Scientist: A histidine on a loop of the target, a bacterial RNA-binding protein, sits among several side chains of our starting nanobody.

The target sequence is: MEHELKILPQYFEEVKNRNKTFELREDHRNYKVGDTLRLLEFDNDQYTGRACNRTILYILKDVEQYGLKKGFVILAMK

The starting binder is: QVQLVESGGGLVQSGDSLRLSCTASGRSISLYTMGWYRQAPGKRRELVADILRSGSTNYADSVKGRFTISRDNTKDTVYLQMNSLKPEDTAVYYCNADDSLRLKSYWGKGTQVTVSS

Computed backbone of the complex, before any changes:
């Protein structure tokens, strides 16, 4: 399954250079390992036209005891 | 802020078709992935179909070939064409606009679809 995610320019640069290998998101989309994240750079209330694709490798969820708000997930990606 | 209003639900017989509409106000739907979810009594809300800004679509396996999602950005409206309806399609159908930047998703109030045998 493919997901489009808005990402601010500063985080887009870190994903593009592979320093940022995760996304923190509210999960109402039922993310699954193997899904594609299409990260779309978004600035000043509009899309800039830059994008990159990543694949979900692992999903951390249901860990409120570690401070992750209920309903949120951390998506590890490559 | 985005407000979403669904319409087009109702009671139909097995094999019938329905077309759901979802009209947005406040912001253009061109900024969002738009989707339809459903929830039957005693079940979790599940994705039925969504349509990305690119026009790419995803469908639940249970509705592939029967349902078609589309969007008209000029009318700020998303549609779900539901063909060959089955009793298992009975649920409340919710429209969704996914704002992945603001850690927030927008939901309609839902519209009931009931399919009798």
């Amino acid at each position: 399954m493919e997901h489009e995610l808005k990402i601010l320019p500063q985080y887009f640069e870190e994903v593009k250079n592979r320093n940022k290998t995760f996304e923190l998101r509210e999960d109402h989309r039922n993310y699954k390992v193997g899904d594609t994240l299409r990260l779309l750079e978004f600035d000043n209330d509009q899309y800039t036209g830059r994008a990159c694709n990543r694949t979900i490798l692992y999903i951390l969820k249901d860990v409120e005891q570690y401070g992750l708000k209920k309903g949120f997930v951390i998506l590890a990606m490559k | 802020q985005v407000q979403l209003v669904e319409s087009g639900g109702g009671l139909v017989q097995s094999g019938d078709s329905l077309r759901l509409s979802c009209t947005a106000s406040g912001r253009s739907i061109s900024l969002y992935t738009m989707g339809w979810y459903r929830q039957a009594p005693g079940k979790r809300r599940e994705l039925v179909a969504d349509i990305l800004r690119s026009g790419s679509t995803n469908y639940a396996d249970s509705v592939k070939g029967r349902f078609t999602i589309s969007r008209d950005n000029t009318k700020d409206t998303v549609y779900l064409q539901m063909n060959s309806l089955k009793p298992e399609d009975t649920a409340v159908y919710y429209c969704n606009a996914d704002d992945s930047l603001r850690l927030k998703s927008y939901w309609g109030k839902g519209t009931q679809v009931t399919v009798s045998s």

Numbering runs sequentially along each chain, with no antibody scheme. How do they meet?

Colleague: Every structure and binding outcome here comes from computational prediction, not measurement. That histidine, H28, lies against binder Y37, D98, S105 and W107, while its neighbour R29 forms salt bridges with binder D50 and D98. The binder's CDR loops also engage a target strand carrying E4, L5 and K6.

Scientist: Does the S56->G/N96->S variant bind more tightly than the starting design?

Colleague: No, less tightly, by prediction. Binder S56 in CDR2 only grazes target E2, and N96 in CDR3 only grazes target H28. The variant cannot be placed reliably, and such marginal contacts don't explain why. The starting sequence remains the working design.

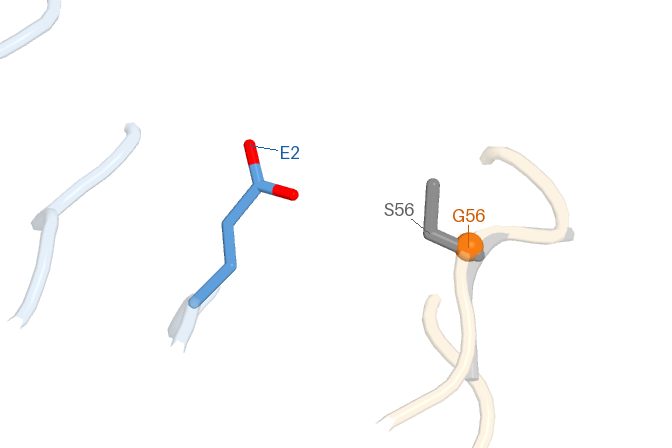
S56->G near target E2, with the old side chain gray, the new one orange and target residues blue. Throughout, dashed lines are the polar contacts of just the one model drawn; the discussion ignores those that don't recur across predictions.

Scientist: Can you tell me whether L31->M/L101->A weakens binding?

Colleague: Yes, predicted binding is weaker. Binder L31 in CDR1 rests against target F42, and L101 in CDR3 against target K6, L8 and F42. The new contacts are uncertain, but alanine probably covers too little of that surface. The flexible methionine could also contribute.

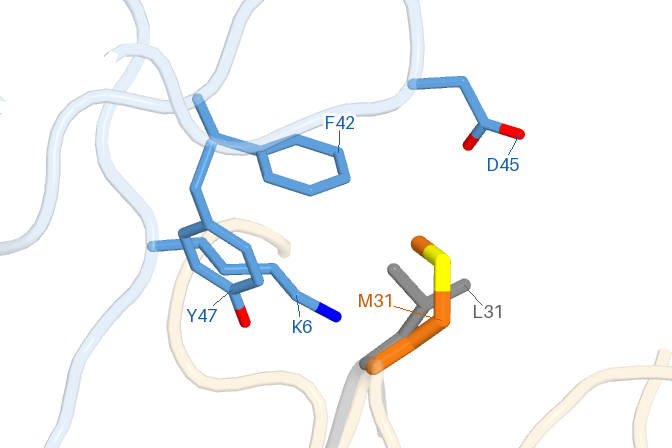
L31->M, overlaid on the working design's pose, with target K6, F42, D45 and Y47.

Scientist: Does the binder do better with L31->I/N96->Q/L103->V?

Colleague: No, it is predicted to bind worse, with no dependable pose. Binder L103 in CDR3 leans on target F72, which a shorter valine may struggle to reach. Changing the branching at 31 and lengthening 96 could matter too.

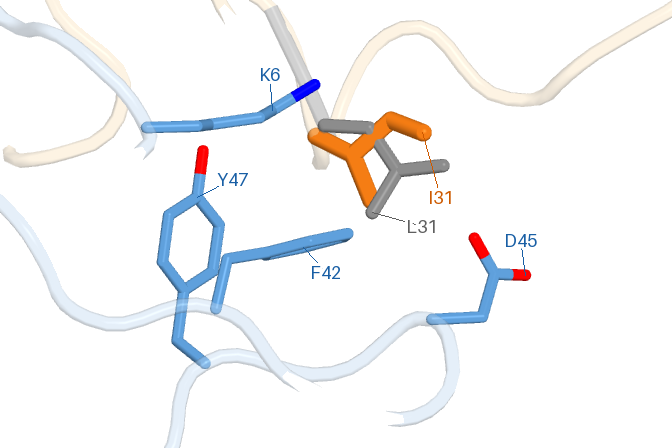
L31->I beside target K6, F42, D45 and Y47.

Scientist: True or false: R27->S/D98->S/K104->N makes a weaker binder.

Colleague: True, in the prediction. Binder R27 in CDR1 pairs with target D45. In CDR3, D98 hydrogen-bonds to target H28 and pairs with R29, while binder K104 skims target E26. The variant's placement is unclear. Neutral serines cannot keep those salt bridges, though no single substitution can be blamed.

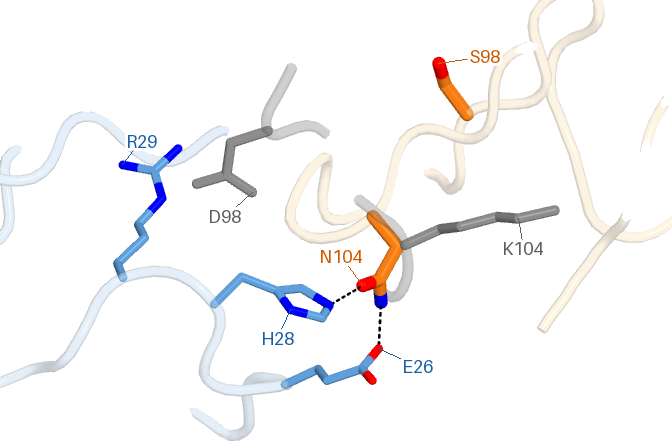
K104->N and D98->S with target E26, H28 and R29.

Scientist: Will the target be held less tightly after L31->G/D98->N/S100->G?

Colleague: Yes, less tightly is the expectation. Binder S100 in CDR3 touches target L5 and hydrogen-bonds to the backbone of K6. The new arrangement is unresolved, but glycines strip away that hydroxyl and the leucine's bulk, and may loosen both loops. Asparagine also removes a charge facing target R29.

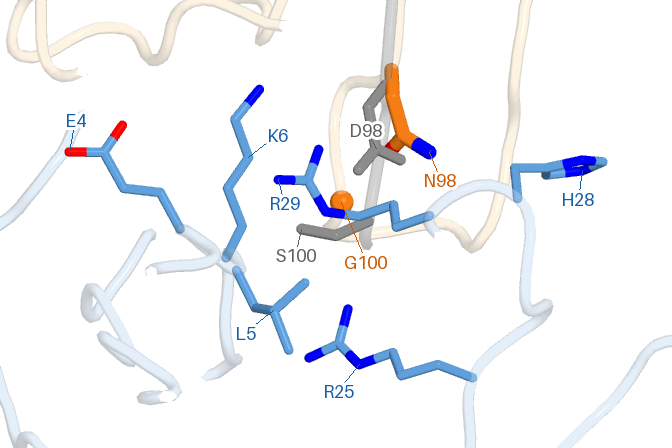
S100->G and D98->N with target L5, K6, R25, H28 and R29.

Scientist: How would you sort L31->G/Y32->S: stronger, weaker or unchanged?

Colleague: Weaker, as modelled, and without a trustworthy pose. Binder L31 uses its backbone to hydrogen-bond with target K6 and Y47, while binder Y32 just brushes K6. Shrinking both may leave CDR1 too mobile to hold those bonds.

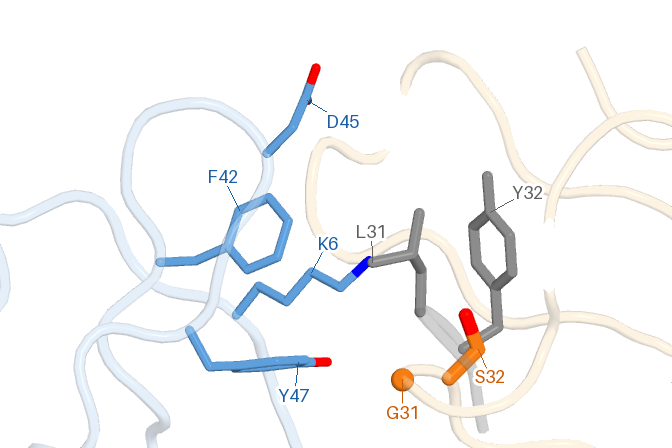
L31->G/Y32->S beside target K6, F42, D45 and Y47.

Scientist: Does L101->F bind more tightly than the working design?

Colleague: No, it is computed to bind less tightly. Leucine fits against target K6, L8 and F42, whereas the phenylalanine variant has no clear placement. Both are hydrophobic, so this single substitution suggests that size and shape matter here.

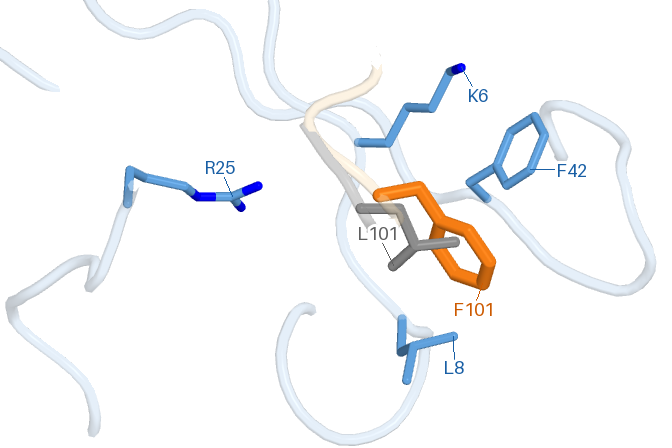
L101->F among target K6, L8, R25 and F42.

Scientist: I wonder whether R53->Y/S100->T makes the binder weaker.

Colleague: Not weaker; it is predicted to be stronger, and becomes the working design. In CDR2, Y53 keeps arginine's backbone hydrogen bond to target E4 and its contact with target Y47. Binder T100 keeps serine's contacts with target L5, K6 and R25 and adds a backbone-to-backbone bond with K6. Elsewhere, binder L31 gains packing against target Y47 and binder D99 a backbone bond to K6, while binder R27 loses target D45. Threonine's branching may steady the loop, but the two substitutions share the credit.

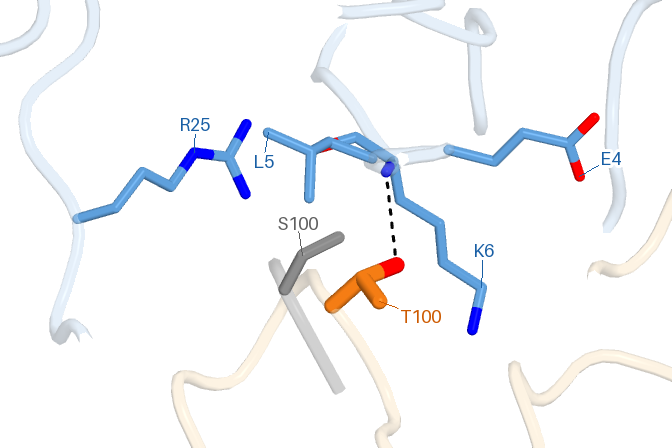
S100->T with target E4, L5, K6 and R25.

Scientist: Is binding better with N58->V/D98->E?

Colleague: No, far worse in the prediction. Binder N58 in CDR2 lies against target M1 and hydrogen-bonds to the backbone of E2, which valine's side chain cannot do. Glutamate keeps the charge at 98 but may be too long for the bonds to target H28 and R29. With no reliable pose, either explanation is possible.

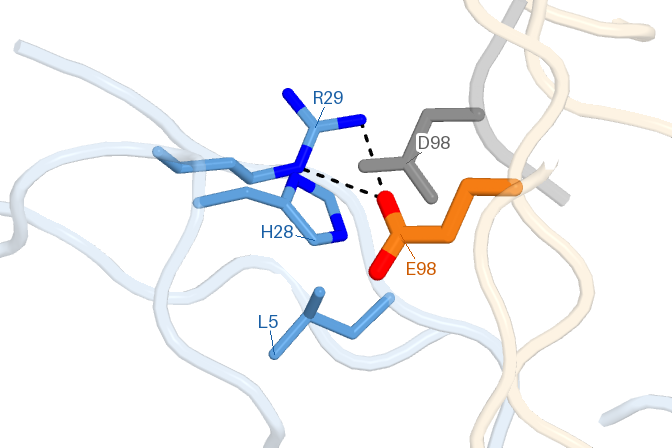
D98->E near target L5, H28 and R29.

Scientist: True or false: Y53->R/T100->A/S105->G weakens the binder.

Colleague: True, it is modelled as much weaker, and its position is uncertain. Arginine returns to 53, and binder S105 in CDR3 has little contact with target H28 by now. Alanine lacks the hydroxyl that binder T100 offers the backbone of target K6, a plausible cost that this round doesn't isolate.

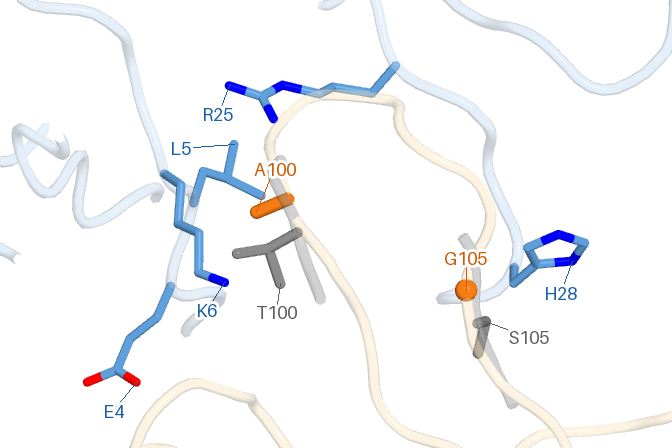
T100->A and S105->G with target L5, K6, R25 and H28.

Scientist: Will the target be bound less tightly after Y53->R/T100->A/L101->S?

Colleague: Yes, far less tightly, by prediction. Besides reverting 53 and removing that hydroxyl, this puts a small polar serine where leucine covers target K6, L8 and F42. No convincing complex emerges, perhaps because adjacent CDR3 anchors weaken together.

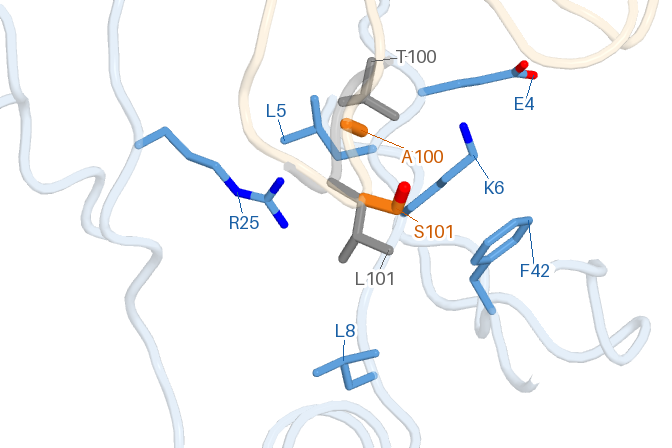
T100->A and L101->S, overlaid on the working design's pose, with target L5, K6, L8, R25 and F42.

Scientist: Where does T33->V belong: stronger, weaker or no change?

Colleague: Stronger, as computed, so it joins the working design. This CDR1 position only grazes target E4 and R29 with either residue. Binder Y53 gains packing against target E4 and K6, while binder L31 loses its contacts with target F42 and Y47. Swapping a hydroxyl for a methyl may resettle the loops, but the direct contacts don't explain the gain.

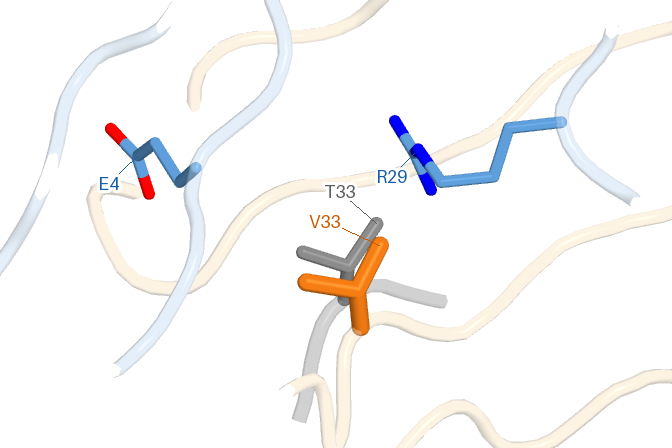
T33->V near target E4 and R29.

Scientist: Does Y53->H/D98->N/D99->L bind more tightly than the working design?

Colleague: No, it is expected to bind far less tightly, and cannot be placed with confidence. Binder Y53 spreads over target E4, K6 and L40, where histidine would offer a smaller ring. The other substitutions remove CDR3 charges that pair with target R29 and K6. Any of these might contribute.

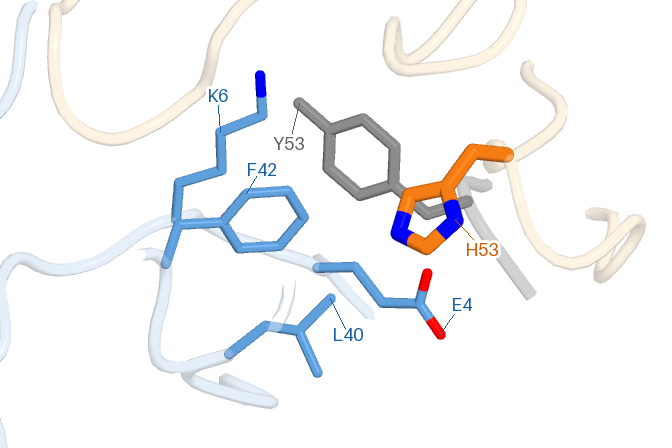
Y53->H, overlaid on the working design's pose, with target E4, K6, L40 and F42.

Scientist: Could you tell me if T100->A/L101->S gives a weaker binder?

Colleague: Yes, a much weaker one in the prediction, with its pose unresolved. Binder T100 bonds to the backbone of target K6, and binder L101 now rests on target K6, I7 and L8. Losing the hydroxyl and the leucine together appears costly even with binder Y53 retained.

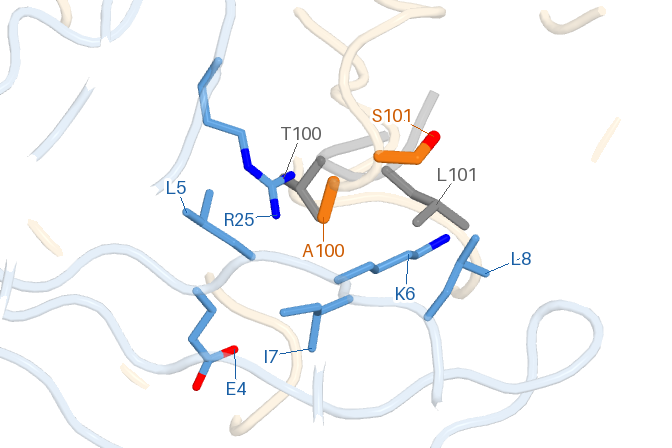
T100->A/L101->S with target L5, K6, I7, L8 and R25.

Scientist: Does it bind better with D50->E/R102->K/S105->R?

Colleague: Yes, far better by prediction, and all three enter the working design. Each keeps its predecessor's partner: E50 in CDR2 pairs with target R29, while in CDR3 K102 pairs with target D45 and R105 lies against target H28. Target D45 also regains its salt bridge with binder R27 and gains contact with binder L31, though the like-charged binder D99 comes close.

There are losses too: binder L47 leaves target M1, binder D98 loses its bridge to target R29, and binder T100 loses its backbone-to-backbone bond with target K6. Longer side chains at 50 and 105 may reach their partners more comfortably, but these mixed changes don't account for so large a gain.

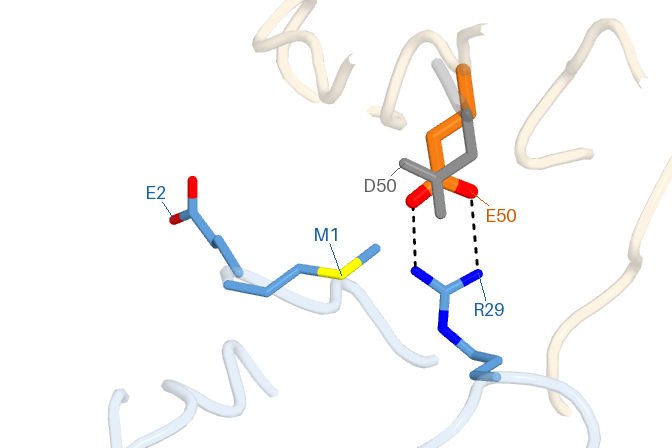
D50->E with target M1, E2 and R29.

Scientist: True or false: Y53->W makes a weaker binder.

Colleague: True, as modelled. Tryptophan keeps the backbone bond to target E4 and the packing against E4, K6 and L40, but binder L31 loses touch with target D45. The larger ring may nudge CDR1 without adding a partner of its own.

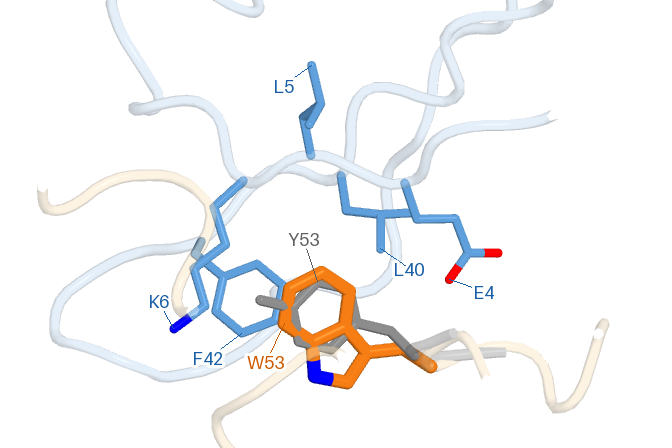
Y53->W among target E4, L5, K6, L40 and F42.

Scientist: Will the target be held less tightly after N58->F?

Colleague: Yes, less tightly, according to the prediction. Phenylalanine still meets target M1 but loses the hydrogen bond to the backbone of E2, which is the likely cost. Binder D98 regains its salt bridge with target R29, evidently without making up the difference.

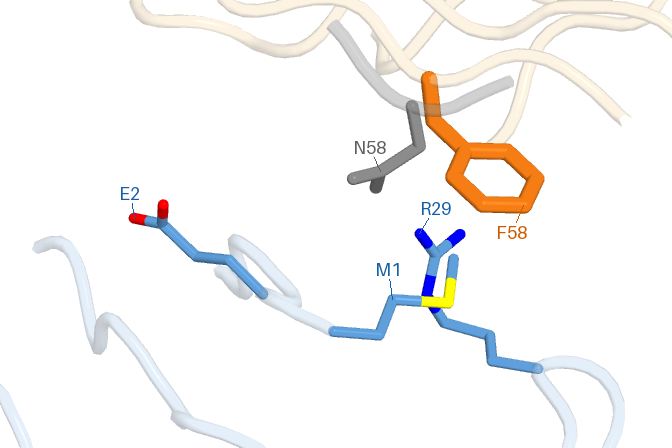
N58->F beside target M1, E2 and R29.

Scientist: Which design comes out best overall?

Colleague: The one carrying T33->V/D50->E/R53->Y/S100->T/R102->K/S105->R. It is predicted to bind far better than the start, with a confidently modelled interface.

Its sequence is: QVQLVESGGGLVQSGDSLRLSCTASGRSISLYVMGWYRQAPGKRRELVAEILYSGSTNYADSVKGRFTISRDNTKDTVYLQMNSLKPEDTAVYYCNADDTLKLKRYWGKGTQVTVSS

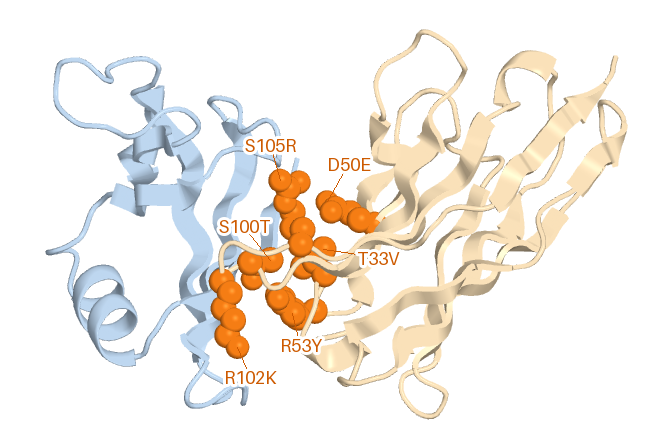
The whole final complex, with the target pale blue, the binder pale orange and side chains that differ from the start as orange spheres.

Scientist: So what does this target want from a binder?

Colleague: The predictions favor hydrogen bonds along the target strand from E2 to K6, flanked by well-fitted packing. On the binder, that means asparagine at 58, tyrosine at 53 and a small hydroxyl-bearing residue at 100, threonine in the best design. Leucines at 101 and 103 cover target L8 and F72, and valine at 33 seems to help indirectly.

Around that core, they favor complementary charges: binder E50 for target R29, binder D99 for target K6, and binder R27 and K102 for target D45. Binder D98 and R105 hold target H28. Support for many of these comes from contacts and grouped substitutions, so their individual worth is uncertain.

The clearest things to avoid are phenylalanine at binder 58 or 101 and tryptophan at 53, each of which lowers predicted binding alone. Combinations that replace binder L31 or D98, remove the hydroxyl at 100 or shrink L101 are also disfavored.